# Editing an antibody against the flagellar chaperone FliS

The starting design is an antibody variable fragment that sits against the helices of FliS, a bacterial flagellar secretion chaperone. All structures and outcomes here come from computation, not experiment.

Target: MVNAAYAVNAYTQTKVTTAYNPVDLIIMLYDGATDFLEKAATAIKMKEVVVKIKYIDKTMAIIEELLKALNFEVGGEIALNLQNLYLHMMRELVLANAKNDINKINHVISLLRNLREAWVQIRNQV

Starting design: VH: QVQLQQPGSELVRPGASVKLSCKASGYIFGTEPIHWVKQRPGQGLEWIGNILPILIHTNYNEKFKRKATLTVDTSSNTAYMELSSLTSEDSAVYFCTVLEEGYWGQGTSVTVSS VL: DVVMTQTPLSLPVSLGDQASISCRSSQSILDSDGNNSFHWYLQKPGQSPKLLIYKVSNRASGVPDRFSGSGSGTDFTLKISRVEAEDLGVYFCSQRLGSLVTFGGGTKLEIK

A model of the two together, with the target as the first chain:
Amino acid sequence: MVNAAYAVNAYTQTKVTTAYNPVDLIIMLYDGATDFLEKAATAIKMKEVVVKIKYIDKTMAIIEELLKALNFEVGGEIALNLQNLYLHMMRELVLANAKNDINKINHVISLLRNLREAWVQIRNQV
Amino acid sequence: QVQLQQPGSELVRPGASVKLSCKASGYIFGTEPIHWVKQRPGQGLEWIGNILPILIHTNYNEKFKRKATLTVDTSSNTAYMELSSLTSEDSAVYFCTVLEEGYWGQGTSVTVSS
Amino acid sequence: DVVMTQTPLSLPVSLGDQASISCRSSQSILDSDGNNSFHWYLQKPGQSPKLLIYKVSNRASGVPDRFSGSGSGTDFTLKISRVEAEDLGVYFCSQRLGSLVTFGGGTKLEIK
Repeated sequence: MVNAAYAVNAYTQTKVTTAYNPVDLIIMLYDGATDFLEKAATAIKMKEVVVKIKYIDKTMAIIEELLKALNFEVGGEIALNLQNLYLHMMRELVLANAKNDINKINHVISLLRNLREAWVQIRNQV
Repeated sequence: QVQLQQPGSELVRPGASVKLSCKASGYIFGTEPIHWVKQRPGQGLEWIGNILPILIHTNYNEKFKRKATLTVDTSSNTAYMELSSLTSEDSAVYFCTVLEEGYWGQGTSVTVSS
Repeated sequence: DVVMTQTPLSLPVSLGDQASISCRSSQSILDSDGNNSFHWYLQKPGQSPKLLIYKVSNRASGVPDRFSGSGSGTDFTLKISRVEAEDLGVYFCSQRLGSLVTFGGGTKLEIK
């Protein structure tokens, strides 16, 4: 039976200096990325180019750290699934930045929210 | 356009197992749970369980924990439900669905007969 | 376990009538994030269920405005202001609290 511990293995080799529960850190990173993307979407509406770029870059940095932290040896297929999704998010954000495309930003936000909900359910089982 | 493709019917013998497929297209497979739902003739809908493909995370209705096994092949965008130790009570239509987004497969009619 | 009790089980109507279908949960389905994951589906004969109303009151794409949903807490209602022949079938409510889903028992809308 696949359970919550299997999914957590995608990140279990990452040490967290400020928290004991690595799932809580993942959730915090998703929340930070979502917040930055909401600010980027607002900046597009307000035609504030420098602010848009700032918050898309901050989001990209979070996704890059999530990519770097993946443990493929222990995380297996889940780590590969997450890698593919994060790369998709990064491609969408590059296009959103170039084209001022709020729909692509909202798409990435929806993916982060779906992932967040899944990790919350896993946290409650571990 | 989102589609969930299921085979139309399966005829199986009592005591055997069957593995039902649900192939997704038209959306990013993996971030939405795939739910499985049973409907016997003239009866309502029973939730069997779900799987979130990206994390391979499953939840089951307690009634089905020893009957159904949910798996996924993310490389083919396909979810699977295996039903074991089939009896006549397992004869039903089985749907896969992205329930809260409203995408439903057409259902697979499983007939368990001697 | 959340039990969804749906009434009536059968609702015979004439075309043009108003119809009202009720669904009650055995406990509040408001989650800790403030969401009511409560939905209405219509299953026409020989077809898969189709989403009508999501999150209590939001019409799904392509659903006519004669359908409306309301409710909160434990009591939820689907109304059809003027029933048309295409509305016939079985209506199901669903809820999700956490990771587990339950359906109501269904209401058959039929022409008398």

H: marks the binder's heavy chain and L: its light chain, each numbered sequentially; residues without a prefix belong to the target. The second heavy-chain loop, CDR-H2, lies against a largely nonpolar patch that includes Leu82, Leu115 and Trp119. CDR-H1 reaches His88, Leu111 and Asn114, while the light chain's CDR-L3 meets Glu117 and Gln121.

## H:isoleucine 54 to aspartate, H:leucine 55 to methionine, H:isoleucine 56 to lysine

H:Ile54 touches Asn81, Leu82, Leu85 and Leu115; H:Leu55 touches Leu82 and Trp119; H:Ile56 touches Glu77 and Ile78. What happens when all three change?

The mutant ranks far worse and has no reliable pose. Placing charges against nonpolar surface is a plausible cause, though no edit is isolated.

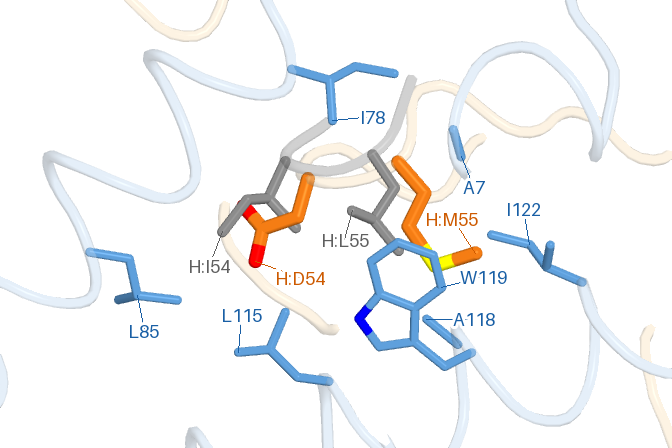
H:Asp54 and H:Met55 overlaid on the earlier pose near Leu85, Leu115 and Trp119, with old side chains gray, new ones orange and target residues blue. Dashes in these pictures mark polar contacts in a single prediction; a bond that most other predictions lack is treated as absent in the text.

## H:isoleucine 56 to glutamate

Can glutamate replace H:Ile56 against Glu77 and Ile78?

This edit is predicted to destabilize the complex severely, leaving its arrangement uncertain. Glutamate probably repels Glu77 and covers Ile78 poorly.

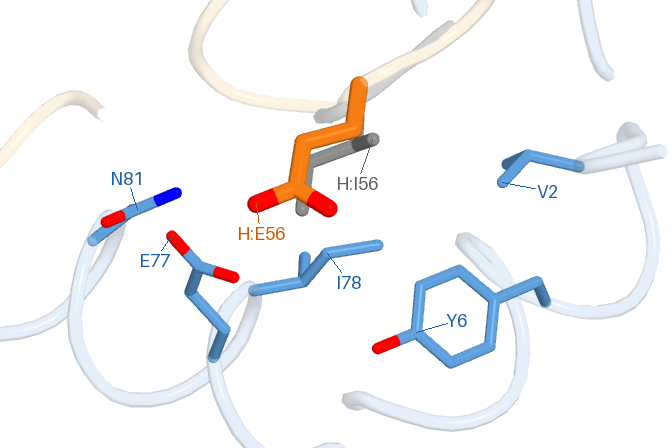
H:Glu56 overlaid on the earlier pose beside Glu77 and Ile78.

## H:isoleucine 28 to valine, H:threonine 31 to isoleucine, L:arginine 96 to lysine

H:Ile28 rests on His88, H:Thr31 rests on Leu111, and L:Arg96 forms a salt bridge with Glu117. How do these modest substitutions fare?

Computed binding goes down sharply. With no dependable pose, the contacts cannot explain why.

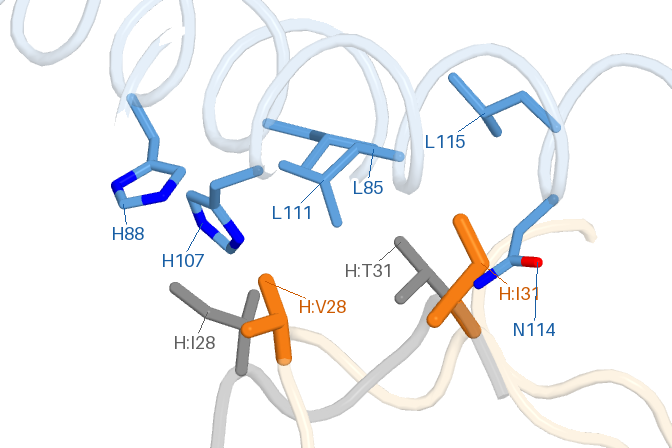
H:Val28 and H:Ile31 with His88, Leu111 and Asn114.

## H:threonine 31 to glutamine, H:isoleucine 54 to tyrosine, H:leucine 55 to tryptophan

These positions cover Leu111 and the patch around Leu82. What do larger side chains do there?

The mutant is predicted to bind much more weakly and cannot be placed with confidence. Two neighboring aromatic rings may crowd the patch, although the glutamine could also contribute.

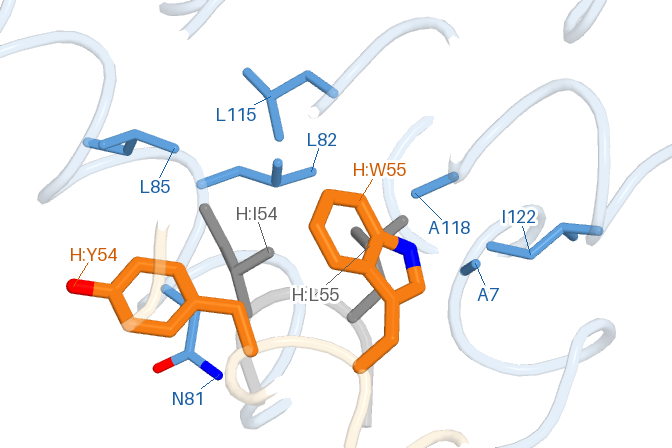
H:Tyr54 and H:Trp55 with Leu82, Leu85 and Leu115.

## L:glycine 98 to histidine, L:serine 99 to asparagine

L:Gly98 grazes Gln121, and L:Ser99 lies against it. Does added polar bulk matter?

Computed binding holds about steady. The new residues meet Gln121 much as the old ones did, suggesting a tolerant edge. The starting design remains the best design so far.

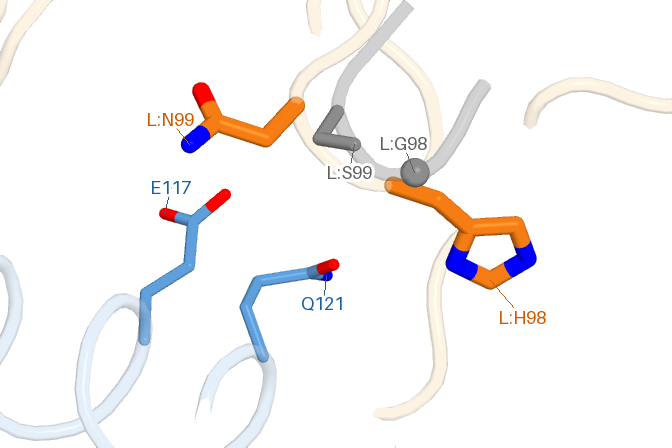
L:His98 and L:Asn99 with Glu117 and Gln121.

## H:leucine 55 to isoleucine, H:threonine 58 to isoleucine

H:Leu55 contacts Leu82 and Trp119, whereas H:Thr58 has no consistent partner. How does isoleucine serve at both?

The pair is predicted to diminish binding, and no clear pose emerges. Branching nearer the backbone may fit poorly at H:55, but either edit could be responsible.

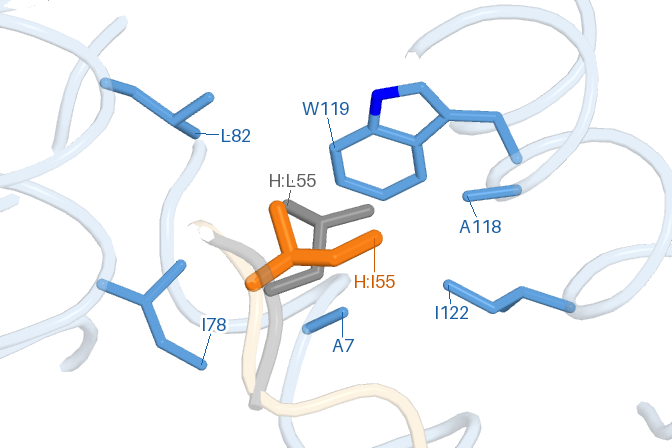
H:Ile55 with Leu82, Trp119 and Ile122.

## H:threonine 31 to valine, H:leucine 55 to isoleucine, L:arginine 96 to glutamate

The original residues meet Leu111, the Leu82–Trp119 patch and Glu117, respectively. What follows from two shape changes and a charge reversal?

The mutant ranks far worse, with its placement unresolved. Repulsion between L:Glu96 and Glu117 is one likely factor, alongside the lost hydroxyl at H:31 and altered branching at H:55.

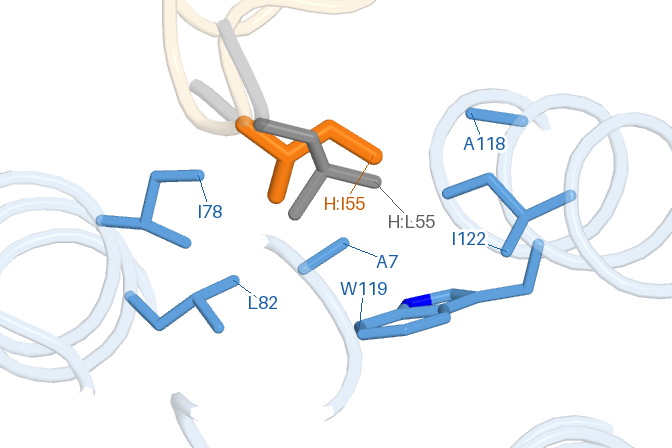
H:Ile55 with Ile78, Leu82 and Trp119.

## H:isoleucine 56 to tryptophan

What does a large ring do where H:Ile56 meets Glu77 and Ile78?

Predicted binding is essentially unchanged, so the starting design stays. Tryptophan keeps both contacts, reaches Asn3 and Tyr6, and makes a backbone hydrogen bond to Asn3; H:His57 also touches Gln121. The position apparently has room for uncharged bulk without rewarding it.

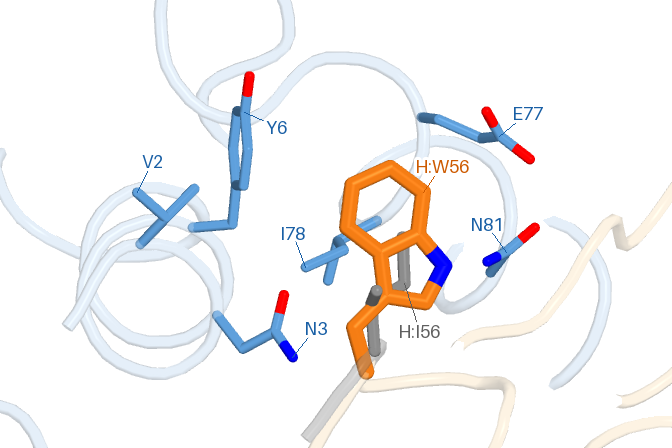
H:Trp56 with Asn3, Tyr6, Glu77 and Ile78.

## H:isoleucine 54 to threonine, L:serine 99 to alanine

H:Ile54 makes a backbone hydrogen bond to Asn81 and touches Leu82, Leu85 and Leu115, while L:Ser99 touches Gln121. What if both shrink?

Computed binding goes up, making this the best design so far, and both edits carry forward. H:Thr54 gives up Leu85 but keeps the rest, L:Ala99 stays on Gln121, and H:Asn59 gains a hydrogen bond to Gln125. The loops may settle more favorably, but neither edit can be credited alone.

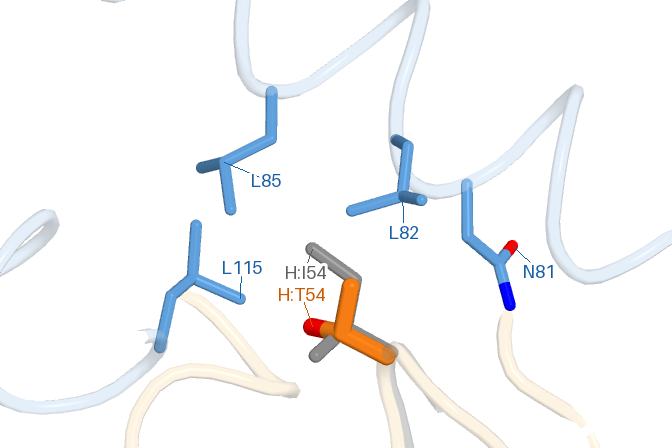
H:Thr54 with Asn81, Leu82, Leu85 and Leu115.

## H:isoleucine 28 to tyrosine

H:Ile28 leans on His88. How does an aromatic side chain compare?

Tyrosine is predicted to boost binding greatly and joins the best design so far. It spans Leu85, His88 and Leu111, probably burying more nonpolar surface. Elsewhere, H:Leu55 trades Ala118 for Leu115, and H:His57 hydrogen-bonds to Gln121.

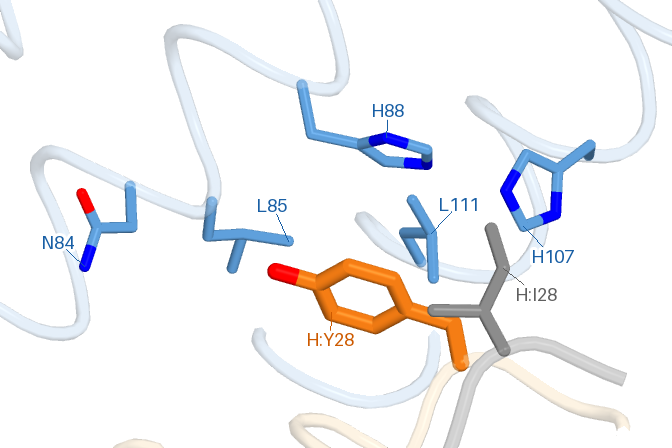
H:Tyr28 with Leu85, His88 and Leu111.

## H:leucine 52 to valine, H:proline 53 to glutamine, H:histidine 57 to phenylalanine

H:Leu52 touches Ala118, H:Pro53 brushes Asn81, and H:His57 meets Gln121 and Ile122. What does reworking CDR-H2 bring?

The mutant is predicted to bind more tightly, so all three edits enter the best design so far. H:Val52 and H:Gln53 keep their predecessors' contacts. H:Phe57 loses the hydrogen bond to Gln121 but extends its packing to Ala4 and Gln125.

CDR-H1 also rearranges: H:Tyr28 loses its contacts, while H:Tyr27 engages His107 and H:Phe29 reaches His88. The gain may reflect changes in both loops.

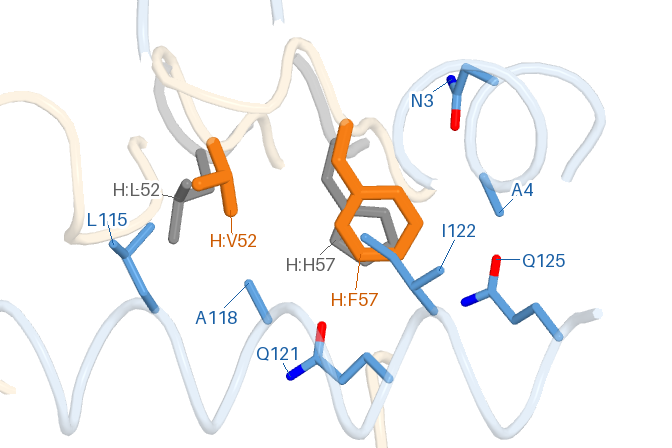
H:Val52 and H:Phe57 with Ala4, Ala118, Gln121, Ile122 and Gln125.

## H:threonine 54 to isoleucine, H:phenylalanine 57 to histidine, L:arginine 96 to lysine

H:Thr54 holds Asn81, H:Phe57 spans Ala4, Gln121, Ile122 and Gln125, and L:Arg96 pairs with Glu117. What do two reversions and a shorter cation do?

The mutant ranks about level and is not kept. H:Ile54 regains its leucine contacts, H:His57 recovers its hydrogen bond while leaving Ala4 and Gln125, and L:Lys96 preserves the salt bridge. Backbone hydrogen bonds from H:Thr58 to Asn3 and L:Gly98 to Gln121 disappear, so gains and losses may cancel.

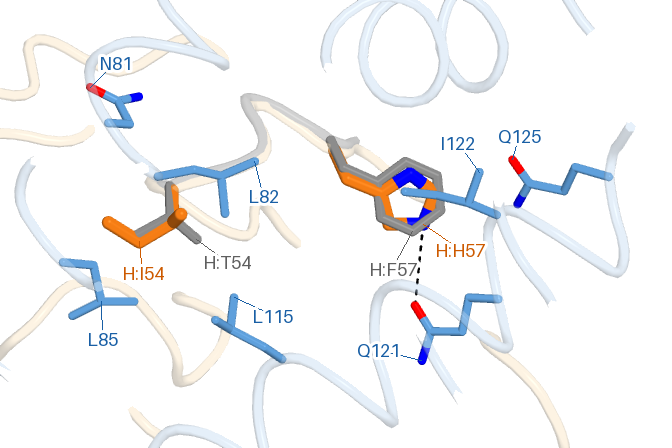
H:Ile54 and H:His57 with Asn81, Leu82, Gln121 and Ile122.

## H:phenylalanine 29 to aspartate

H:Phe29 now lies against His88, His107 and Leu111. Can a small acid take its place?

Computed binding goes down, and the edit is dropped. Aspartate retains only Leu111. The ring's coverage of both histidines probably matters, and a new backbone hydrogen bond from H:Gln53 to Asn81 does not compensate.

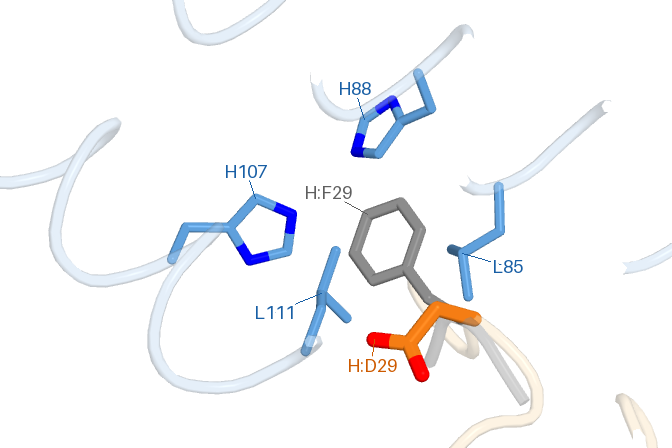
H:Asp29 with His88, His107 and Leu111.

## H:threonine 54 to arginine, L:arginine 96 to tryptophan, L:glycine 98 to alanine

These residues hold Asn81, Glu117 and Gln121, respectively. What happens when all three anchors change?

The mutant ranks far worse and adopts a different pose. H:Arg54 forms salt bridges with Asp57 and Glu64, while L:Trp96 and L:Ala98 only skim Val50. Bulky arginine and the lost Glu117 pairing may together disfavor the original site.

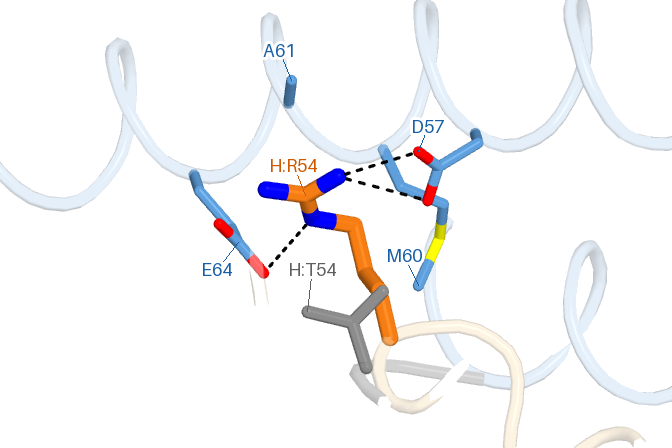
H:Arg54 with Asp57, Met60, Ala61 and Glu64, the old binder overlaid on the new pose.

## What FliS wants from a binder

The best design overall carries H:Tyr28, H:Val52, H:Gln53, H:Thr54, H:Phe57 and L:Ala99. It ranks far better than the start, with a confidently predicted interface.

Final design: VH: QVQLQQPGSELVRPGASVKLSCKASGYYFGTEPIHWVKQRPGQGLEWIGNIVQTLIFTNYNEKFKRKATLTVDTSSNTAYMELSSLTSEDSAVYFCTVLEEGYWGQGTSVTVSS VL: DVVMTQTPLSLPVSLGDQASISCRSSQSILDSDGNNSFHWYLQKPGQSPKLLIYKVSNRASGVPDRFSGSGSGTDFTLKISRVEAEDLGVYFCSQRLGALVTFGGGTKLEIK

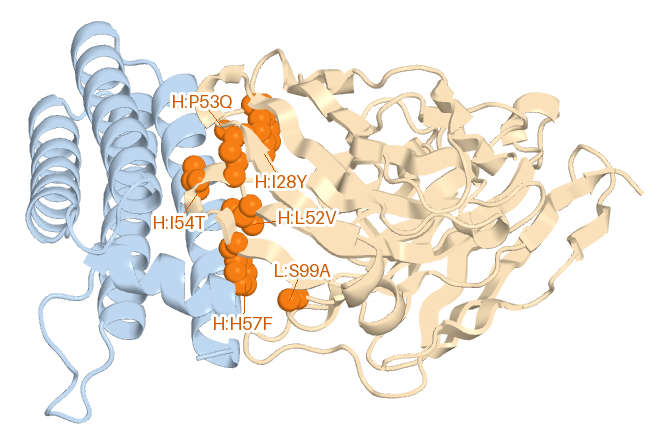
The final complex, with the target pale blue, the binder pale orange and changed side chains as orange spheres.

The predictions favor a compact, uncharged center: threonine or isoleucine at H:54 with its backbone bonded to Asn81, leucine at H:55 against Leu82, Leu115 and Trp119, and isoleucine or tryptophan at H:56 over Ile78.

They also favor aromatic flanks. Tyrosine at H:28 gives the clearest single-edit gain, although H:Tyr27 and H:Phe29 ultimately cover the His88–His107–Leu111 surface. Phenylalanine or histidine suits H:57 beside Ile122. Polar anchors complete the modelled interface: H:Thr31 to Asn114, H:Thr58 to Asn3, H:Asn59 to Gln125, and a positive side chain at L:96 to Glu117.

The predictions argue most directly against glutamate at H:56 and aspartate at H:29. Combined edits also suggest avoiding charge or large rings at H:54, replacing H:Thr31 or H:Leu55, and removing the positive charge at L:96.